The target was a DinB-like domain-containing protein from Acidobacteriota.

Target sequence: MLLFSIEFKWRRDVSEAAYIADELREIHEGNAWHGPSLREALDGITAEQAAARAIESAHSIWEIVGHITGWENVFSLRLEGTQTKAPDEDFPPVHKVSEEDWKQALAELDGTHARLLKVIASLSDAKLDEMIAGTGYSVRYLLHGIVRHHVYHAGQIVLLRKALLSEEPAGD

Starting nanobody sequence: QVQLVESGGGLVQAGGSLRLSCAASGSDKYYYFWGWYRQAPGKQRELVAAIISRGNTGYADSVKGRFTLSRDNAKNTVYLQMNSLKPEDTAVYYCNVDTGDDYWGQGTQVTVSS

A model of the two together, with the target as the first chain:
């Protein structure tokens, strides 16, 4: 009987790199195994909420979005064989709080994600065991690290979102 | 639609220099990636140099220290300054821009004679 659907893509018909790309896509875009995707966690967040320090000792949602974007740009370049420094600002500060700038930050996040997926999907299986120059780790290790990095920060954003939304008086 | 116009290729002796330019037109979208790939006959296309949305740059190991990428926002143009050219740098060089949609130039030939 067909217990496994026609589109059961975790089977061996999918390369390892393609499987990891699909996993990252779900974590970012939707249908993530762990809970809310990054896009779902950010949905409906205003620029003021994104810039707010809901937890005083933590980064704002906007700073975390900038951090993800900056590192995904670097990861993409490193996966394509360049030597690329870490981002100049690990958590870029928010200088101007406006809905236009927040929409741009979200668009940049999605654009860098889409490019990273294309780069990962282009990797051959042979490439996965190659060492990334200057790092001491393989391409495969980096790919799994990217997935973990995305989930880690999505979790932070979910918590910050909950803190911000609990500050709104009910029924005002 | 983005249109890319590459220029600056040609024939040069080893040790020489060329400057490639890639001028973009036809879009007011934000450019998340702007870079140069190259493809030598019988080889896969490889990333040579790129500048990303926050100004970070990446260079292939084979060109680092010899090639410099720069961007002129007023002219909407990216330049690749290629110094100390080697015969191994012989290839067709392609400009690539990503705005969410992927755009490629027609390519410009660089030939480095020994």
């Amino acid at each position: 009987m067909l217990l496994f659907s026609i589109e059961f893509k975790w089977r061996r018909d999918v390369s390892e790199a393609a499987y990891i790309a699909d996993e990252l896509r779900e974590i970012h875009e939707g249908n993530a195994w762990h809970g809310p995707s990054l896009r779902e966690a950010l949905d409906g967040i205003t620029a003021e909420q994104a810039a707010a320090r809901a937890i005083e000792s933590a980064h704002s949602i906007w700073e975390i979005v900038g951090h993800i974007t900056g590192w995904e740009n670097v990861f993409s370049l490193r996966l394509e064989g360049t030597q690329t420094k870490a981002p100049d600002e690990d958590f870029p500060p928010v200088h101007k709080v406006s809905e236009e700038d927040w929409k741009q930050a979200l668009a940049e996040l999605d654009g860098t994600h889409a490019r990273l997926l294309k780069v990962i999907a282009s990797l051959s299986d042979a490439k996965l065991d190659e060492m990334i120059a200057g790092t001491g780790y393989s391409v495969r290790y980096l790919l799994h690290g990217i997935v973990r990095h995305h989930v880690y920060h999505a979790g932070q954003i979910v918590l910050l979102r909950k803190a911000l939304l609990s500050e709104e008086p009910a029924g005002d | 639609q983005v249109q890319l116009v590459e220029s600056g290729g040609g024939l040069v002796q080893a040790g020489g220099s060329l400057r490639l330019s890639c001028a973009a037109s036809g879009s007011d979208k934000y450019y998340y990636f702007w870079g140069w790939y190259r493809q030598a006959p019988g080889k896969q296309r490889e990333l040579v140099a790129a500048i990303i949305s926050r100004g970070n740059t990446g260079y292939a190991d084979s060109v680092k220290g010899r090639f410099t990428l720069s961007r002129d926002n007023a002219k909407n143009t990216v330049y690749l300054q290629m110094n100390s050219l080697k015969p191994e740098d012989t290839a067709v060089y392609y400009c690539n821009v990503d705005t969410g949609d992927d755009y490629w130039g027609q390519g410009t030939q660089v030939t480095v004679s020994s």

All structures and binding outcomes described here were computed from models of the complex, and none was measured.

## Trial 1: Tyr59Pro

Tyr59Pro, in the binder's CDR2, was predicted to be strongly deleterious relative to the starting design, which remained the baseline. Tyr59 had formed a backbone-to-backbone hydrogen bond with target Gln83, whereas the mutant could not be placed reliably on the target. Proline lacks an amide hydrogen and restricts the main chain, either of which could have disrupted this pairing.

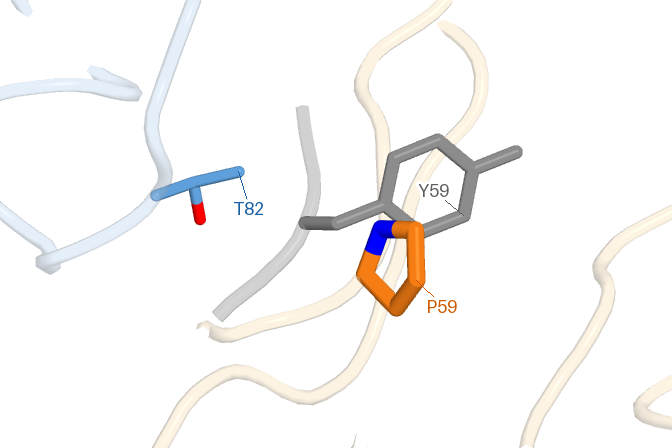
Tyr59Pro beside target Thr82, with the old side chain in gray, the new one in orange and the target in blue. The close-ups each come from a single predicted structure, whose polar contacts are dashed; the discussion ignores those that don't recur across predictions.

## Trial 2: Phe33Leu+Thr99Ser

Combining Phe33Leu in CDR1 with Thr99Ser in CDR3 was predicted to be strongly deleterious, and neither was kept. Phe33 had rested against target Leu77 and Arg115, while Thr99 had made no consistent contact. The mutant yielded no dependable complex, and this trial alone could not separate the two mutations.

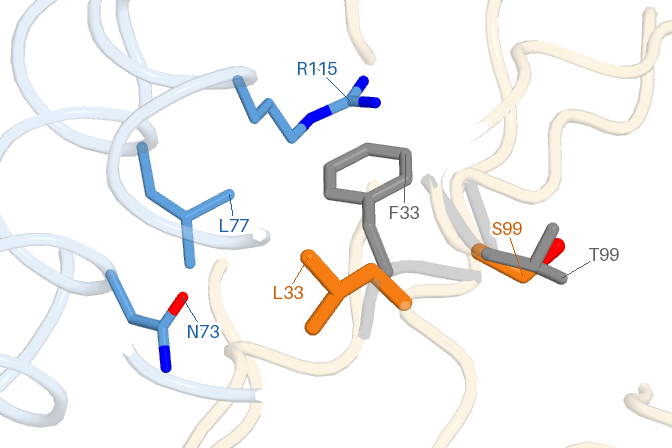
Phe33Leu+Thr99Ser superimposed on the baseline pose, with target Asn73, Leu77 and Arg115.

## Trial 3: Ile52Thr

The CDR2 mutation Ile52Thr was predicted to be strongly beneficial and entered the baseline. Threonine preserved isoleucine's packing against target Asn73 and Leu77 and added a hydrogen bond to Asn73. Elsewhere, binder Arg54 gained packing against target Thr69 and Glu108, while binder Tyr32 lost its hydrogen bond to the backbone of target Ala107. A small branched side chain bearing both a methyl and a hydroxyl probably suited this partly polar patch.

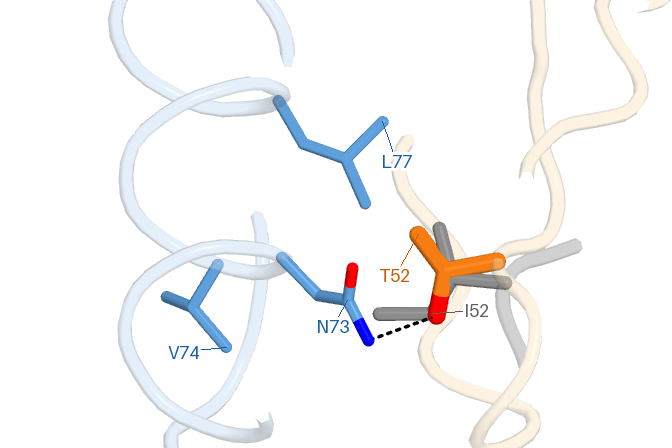
Ile52Thr with target Asn73, Val74 and Leu77.

## Trial 4: Asp98Gln

In CDR3, Asp98Gln was predicted to be neutral and was not adopted. Salt bridges to target Arg115 and Lys118 gave way to packing against Arg115. Binder Asn56 gained a hydrogen bond to target Asn73, while binder Thr52 lost contact with target Leu77 and binder Asp102 lost its salt bridge to Arg115. A negative charge at position 98 therefore appeared dispensable.

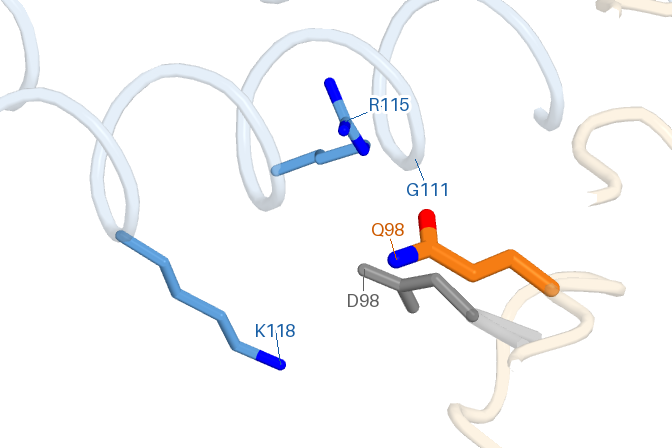
Asp98Gln with target Gly111, Arg115 and Lys118.

## Trial 5: Asp98Leu

At the same position, Asp98Leu was predicted to be deleterious, so aspartate stayed. Leucine lay against target Gly111 and gave up the salt bridges. Binder Tyr32 exchanged target Gly111 for Gln104, and binder Thr52 and Arg54 lost packing against target Leu77 and Glu108, respectively. Because uncharged glutamine had been tolerated, the likelier problem was a branched hydrophobic group beside the target's basic residues.

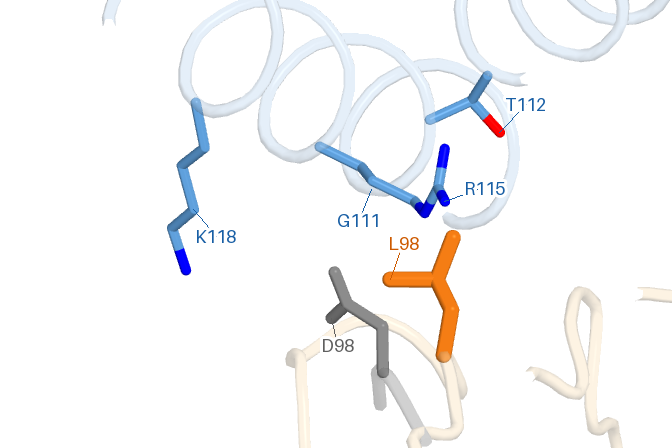
Asp98Leu with target Gly111, Thr112, Arg115 and Lys118.

## Trial 6: Phe33Gly

For Phe33Gly in CDR1, the prediction was strongly deleterious, and the baseline was unchanged. Without the ring that had contacted target Leu77 and Arg115, no reliable binding arrangement emerged. Lost packing was a plausible cause, perhaps compounded by glycine's flexibility.

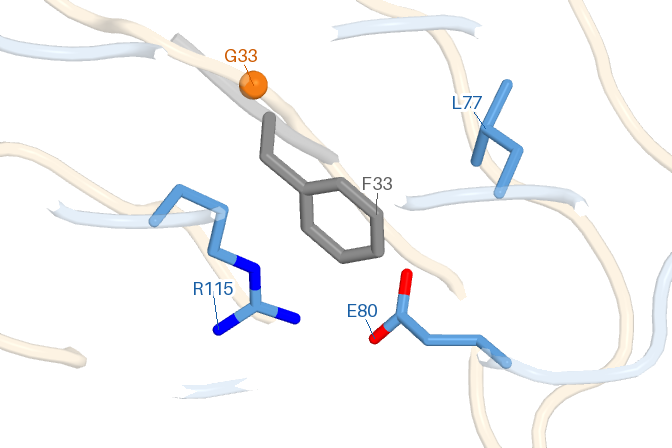
Phe33Gly with target Leu77, Glu80 and Arg115.

## Trial 7: Phe33Leu

Tested alone, Phe33Leu was predicted to be strongly deleterious and was discarded. Leucine still touched target Arg115 but no longer reached Leu77. Binder Tyr30 gained a hydrogen bond to target Glu108, and binder Asp102 lost its salt bridge to Arg115. Hydrophobicity apparently could not substitute for the ring's size and shape, which may also explain trial 2.

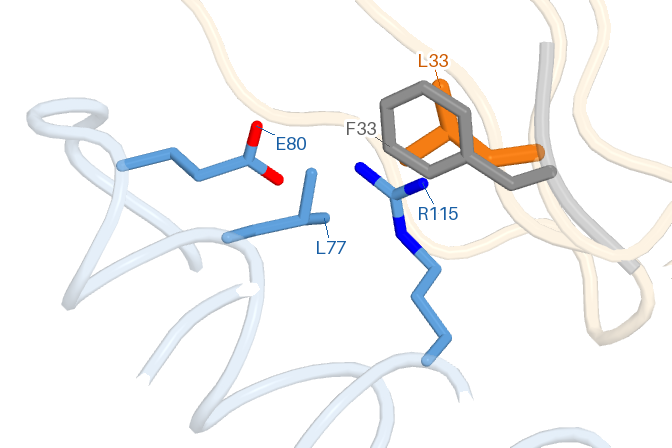
Phe33Leu with target Leu77, Glu80 and Arg115.

## Trial 8: Thr52His+Asp102Met

Thr52His+Asp102Met, spanning CDR2 and CDR3, was predicted to be strongly deleterious and was not retained. In the baseline, Thr52 had hydrogen-bonded to target Asn73 and packed against it and Leu77, while Asp102 had paired with target Arg115 and Lys118. The mutant's placement was too uncertain to assign contacts. Crowding by histidine, loss of the charge, or both could have been responsible.

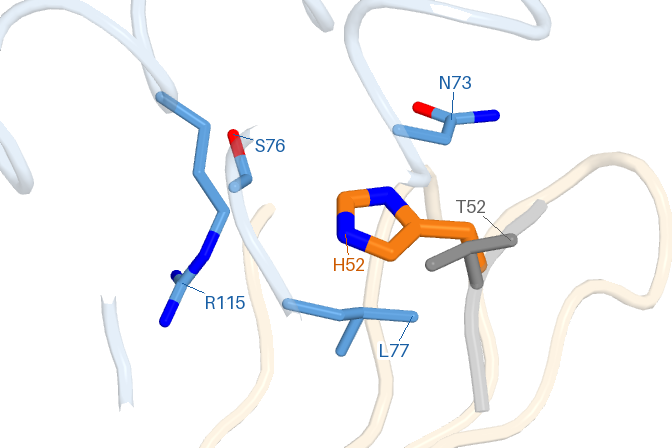
Thr52His with target Asn73, Ser76, Leu77 and Arg115.

## Trial 9: Phe33Tyr

Adding a hydroxyl in CDR1 through Phe33Tyr was predicted to be deleterious, and phenylalanine remained. Tyrosine packed against and hydrogen-bonded to target Arg115 but lost contact with Leu77, and the binder's framework Tyr37 lost its own hydrogen bond to Arg115. The penalty was smaller than with leucine or glycine, suggesting that an aromatic ring mattered and fitted best unsubstituted.

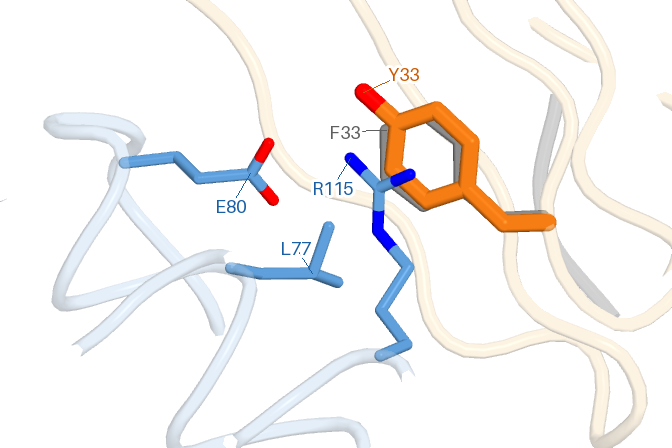
Phe33Tyr with target Leu77, Glu80 and Arg115.

## Trial 10: Tyr32Ile+Arg54Asn

Tyr32Ile+Arg54Asn, in CDR1 and CDR2, was predicted to be beneficial, and both mutations were carried forward. Ile32 kept tyrosine's packing against target Glu108 and Gly111 and extended it to Thr112. Arg54 had contacted target Thr69 and formed a salt bridge with Glu108, whereas Asn54 packed against and hydrogen-bonded to target Asn73.

Binder Ser53 also gained a hydrogen bond to Asn73 and packing against Glu108, and binder Tyr30 gained a hydrogen bond to Glu108. The smaller side chains may have let both loops settle against the target's helices, although neither mutation could be credited individually.

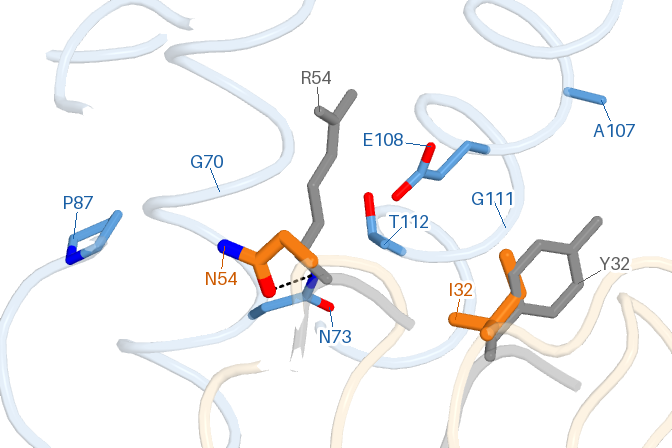
Tyr32Ile+Arg54Asn with target residues including Asn73, Glu108, Gly111 and Thr112.

## Trial 11: Thr57Ile

The prediction for Thr57Ile in CDR2 was beneficial, and the mutation joined the baseline. Both residues hydrogen-bonded through their backbone to target Thr84, so the contacts did not explain the gain.

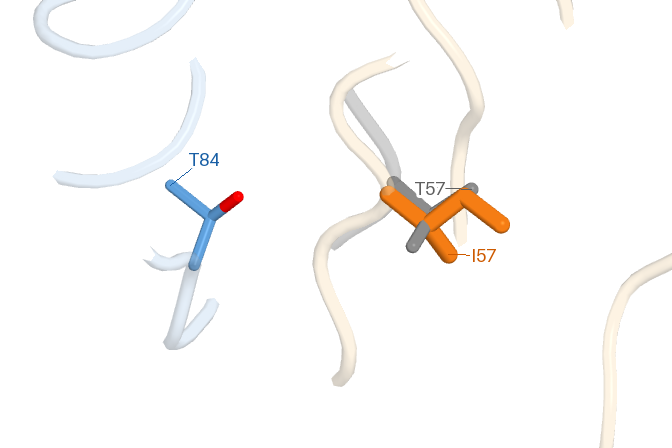
Thr57Ile with target Thr84.

## Trial 12: Ser53Gln+Asp102Gly

Together, Ser53Gln in CDR2 and Asp102Gly in CDR3 were predicted to be strongly deleterious, leaving the baseline in place. Ser53 had hydrogen-bonded to target Asn73 and Glu108, but glutamine only grazed Glu108. Gly102 lost the salt bridge to target Arg115 and made only marginal contact with Lys118. Binder Asn54 also lost packing against target Gly70 and Asn73, and binder Asn56 its hydrogen bond to target Thr84. The longer glutamine may have displaced CDR2, but its effect was inseparable from that of the lost charge.

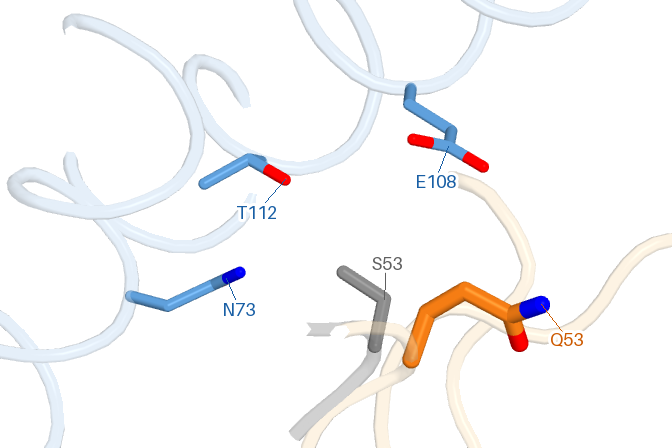
Ser53Gln with target Asn73, Glu108 and Thr112.

## Trial 13: Ile57Leu+Gly58Ser

The adjacent CDR2 mutations Ile57Leu+Gly58Ser were predicted to be strongly deleterious and were dropped. Gly58 had only brushed the target, whereas serine packed against target Leu77 and Thr82 and hydrogen-bonded to Thr82 and Thr84. However, binder positions 56 and 57 lost their hydrogen bonds to Thr84, binder Tyr59 its backbone pairing with target Gln83, and binder Asn54 its packing against target Asn73. A side chain at position 58 may have pushed this segment off the target loop, although Leu57 could also have contributed.

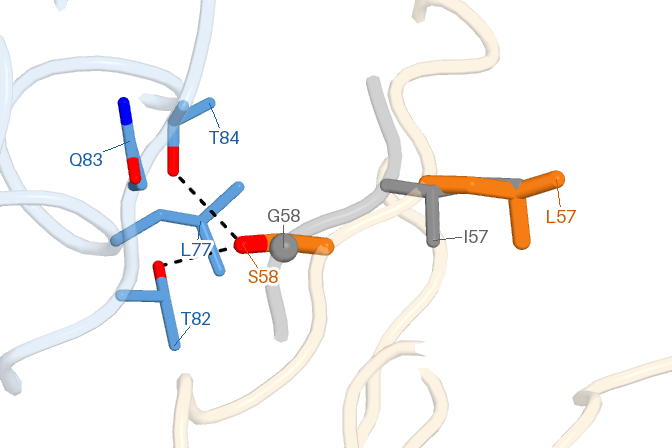
Ile57Leu+Gly58Ser with target Leu77, Thr82, Gln83 and Thr84.

## Trial 14: Tyr30Glu+Ser53His

Tyr30Glu+Ser53His, in CDR1 and CDR2, was predicted to be deleterious and was not kept. Tyr30 had lain against target Gln104 and Glu108; glutamate hydrogen-bonded to Gln104 but brought a like charge near Glu108. His53 retained packing against Glu108 without serine's hydrogen bonds, and binder Asn54 and Asn56 lost the same contacts as in trial 12. This recurrence suggested limited room at position 53, though charge repulsion may have contributed too.

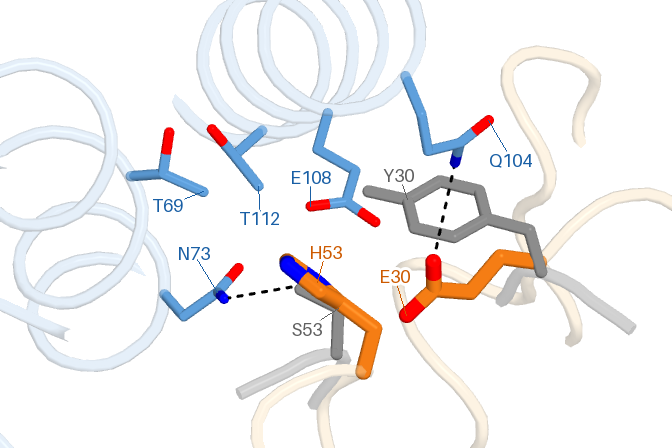
Tyr30Glu+Ser53His with target Thr69, Asn73, Gln104, Glu108 and Thr112.

## Trial 15: Tyr59Leu

For Tyr59Leu in CDR2, the predicted effect was neutral, and tyrosine was retained. Leucine preserved the backbone hydrogen bond to target Gln83. Read alongside the proline result, this suggested that the main chain mattered more here than the aromatic ring.

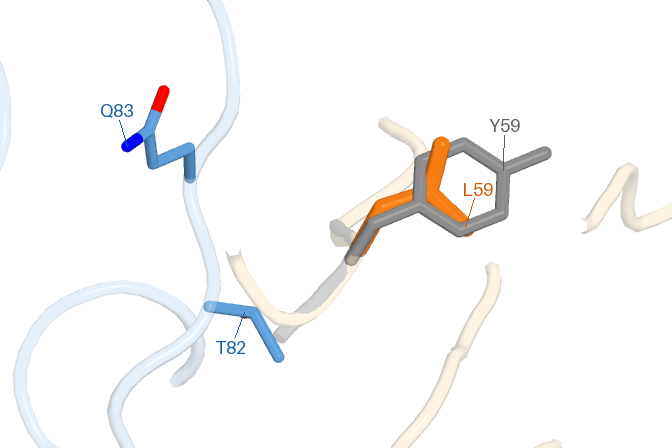
Tyr59Leu with target Thr82 and Gln83.

## Trial 16: Asn56Ile

Asn56Ile, also in CDR2, was predicted to be deleterious and was set aside. Asparagine had touched target Val74 and hydrogen-bonded to Thr84 and the Lys85 backbone. Isoleucine instead packed against target Val74, Leu77 and Pro87. Binder Lys64 gained packing against target Gln83, but binder Ile57 lost its bond to Thr84 and binder Asn54 its contact with target Gly70. The added hydrophobic contact apparently did not repay the lost hydrogen bonds.

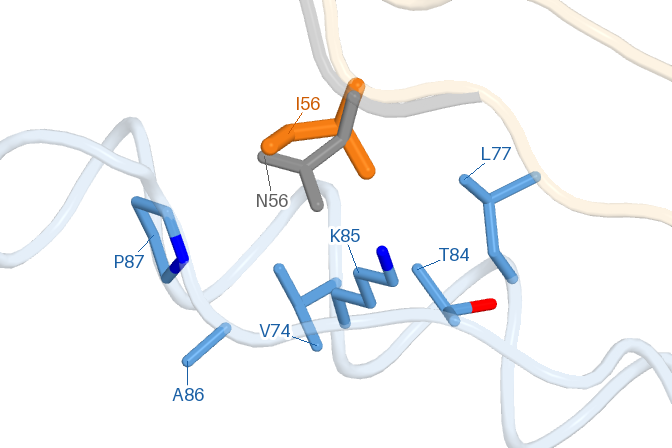
Asn56Ile with target Val74, Leu77 and Thr84 through Pro87.

## The final design and the target's preferences

The best design, reached in trial 11, carried Tyr32Ile+Ile52Thr+Arg54Asn+Thr57Ile. Its interface was modelled with confidence, and the combined mutations were predicted to be strongly beneficial relative to the start.

Final sequence: QVQLVESGGGLVQAGGSLRLSCAASGSDKYYIFWGWYRQAPGKQRELVAAITSNGNIGYADSVKGRFTLSRDNAKNTVYLQMNSLKPEDTAVYYCNVDTGDDYWGQGTQVTVSS

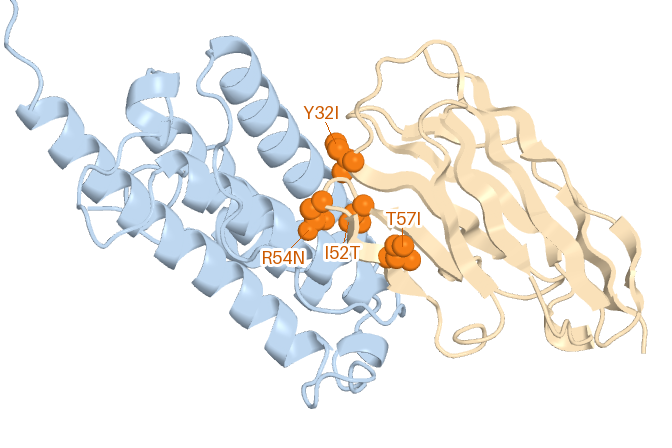
The final complex, with the target in pale blue, the binder in pale orange and the mutated side chains as orange spheres.

The predictions favored phenylalanine at binder position 33, against target Arg115, which was also engaged by binder Tyr37, Asn96, Asp98 and Asp102. Position 98 appeared to need polarity more than charge. In CDR2, compact polar residues were preferred: Thr52, Ser53 and Asn54 around target Asn73, and Asn56 against target Thr84 and Lys85. Binder positions 57 and 59 held that target loop through backbone hydrogen bonds, with isoleucine favored at 57 and either tyrosine or leucine accepted at 59. Binder Tyr30 and Ile32 supplied packing along the target helix from Gln104 to Thr112.

The predictions argued against replacing binder Phe33, placing proline at 59, or introducing branched hydrophobic residues at 56 or 98. Larger side chains at 52, 53 or 58, an acidic residue at 30 and removal of Asp102 were also disfavored, though on the evidence of paired mutations. New contacts generally did not help when they came at the expense of the hydrogen bonds along CDR2.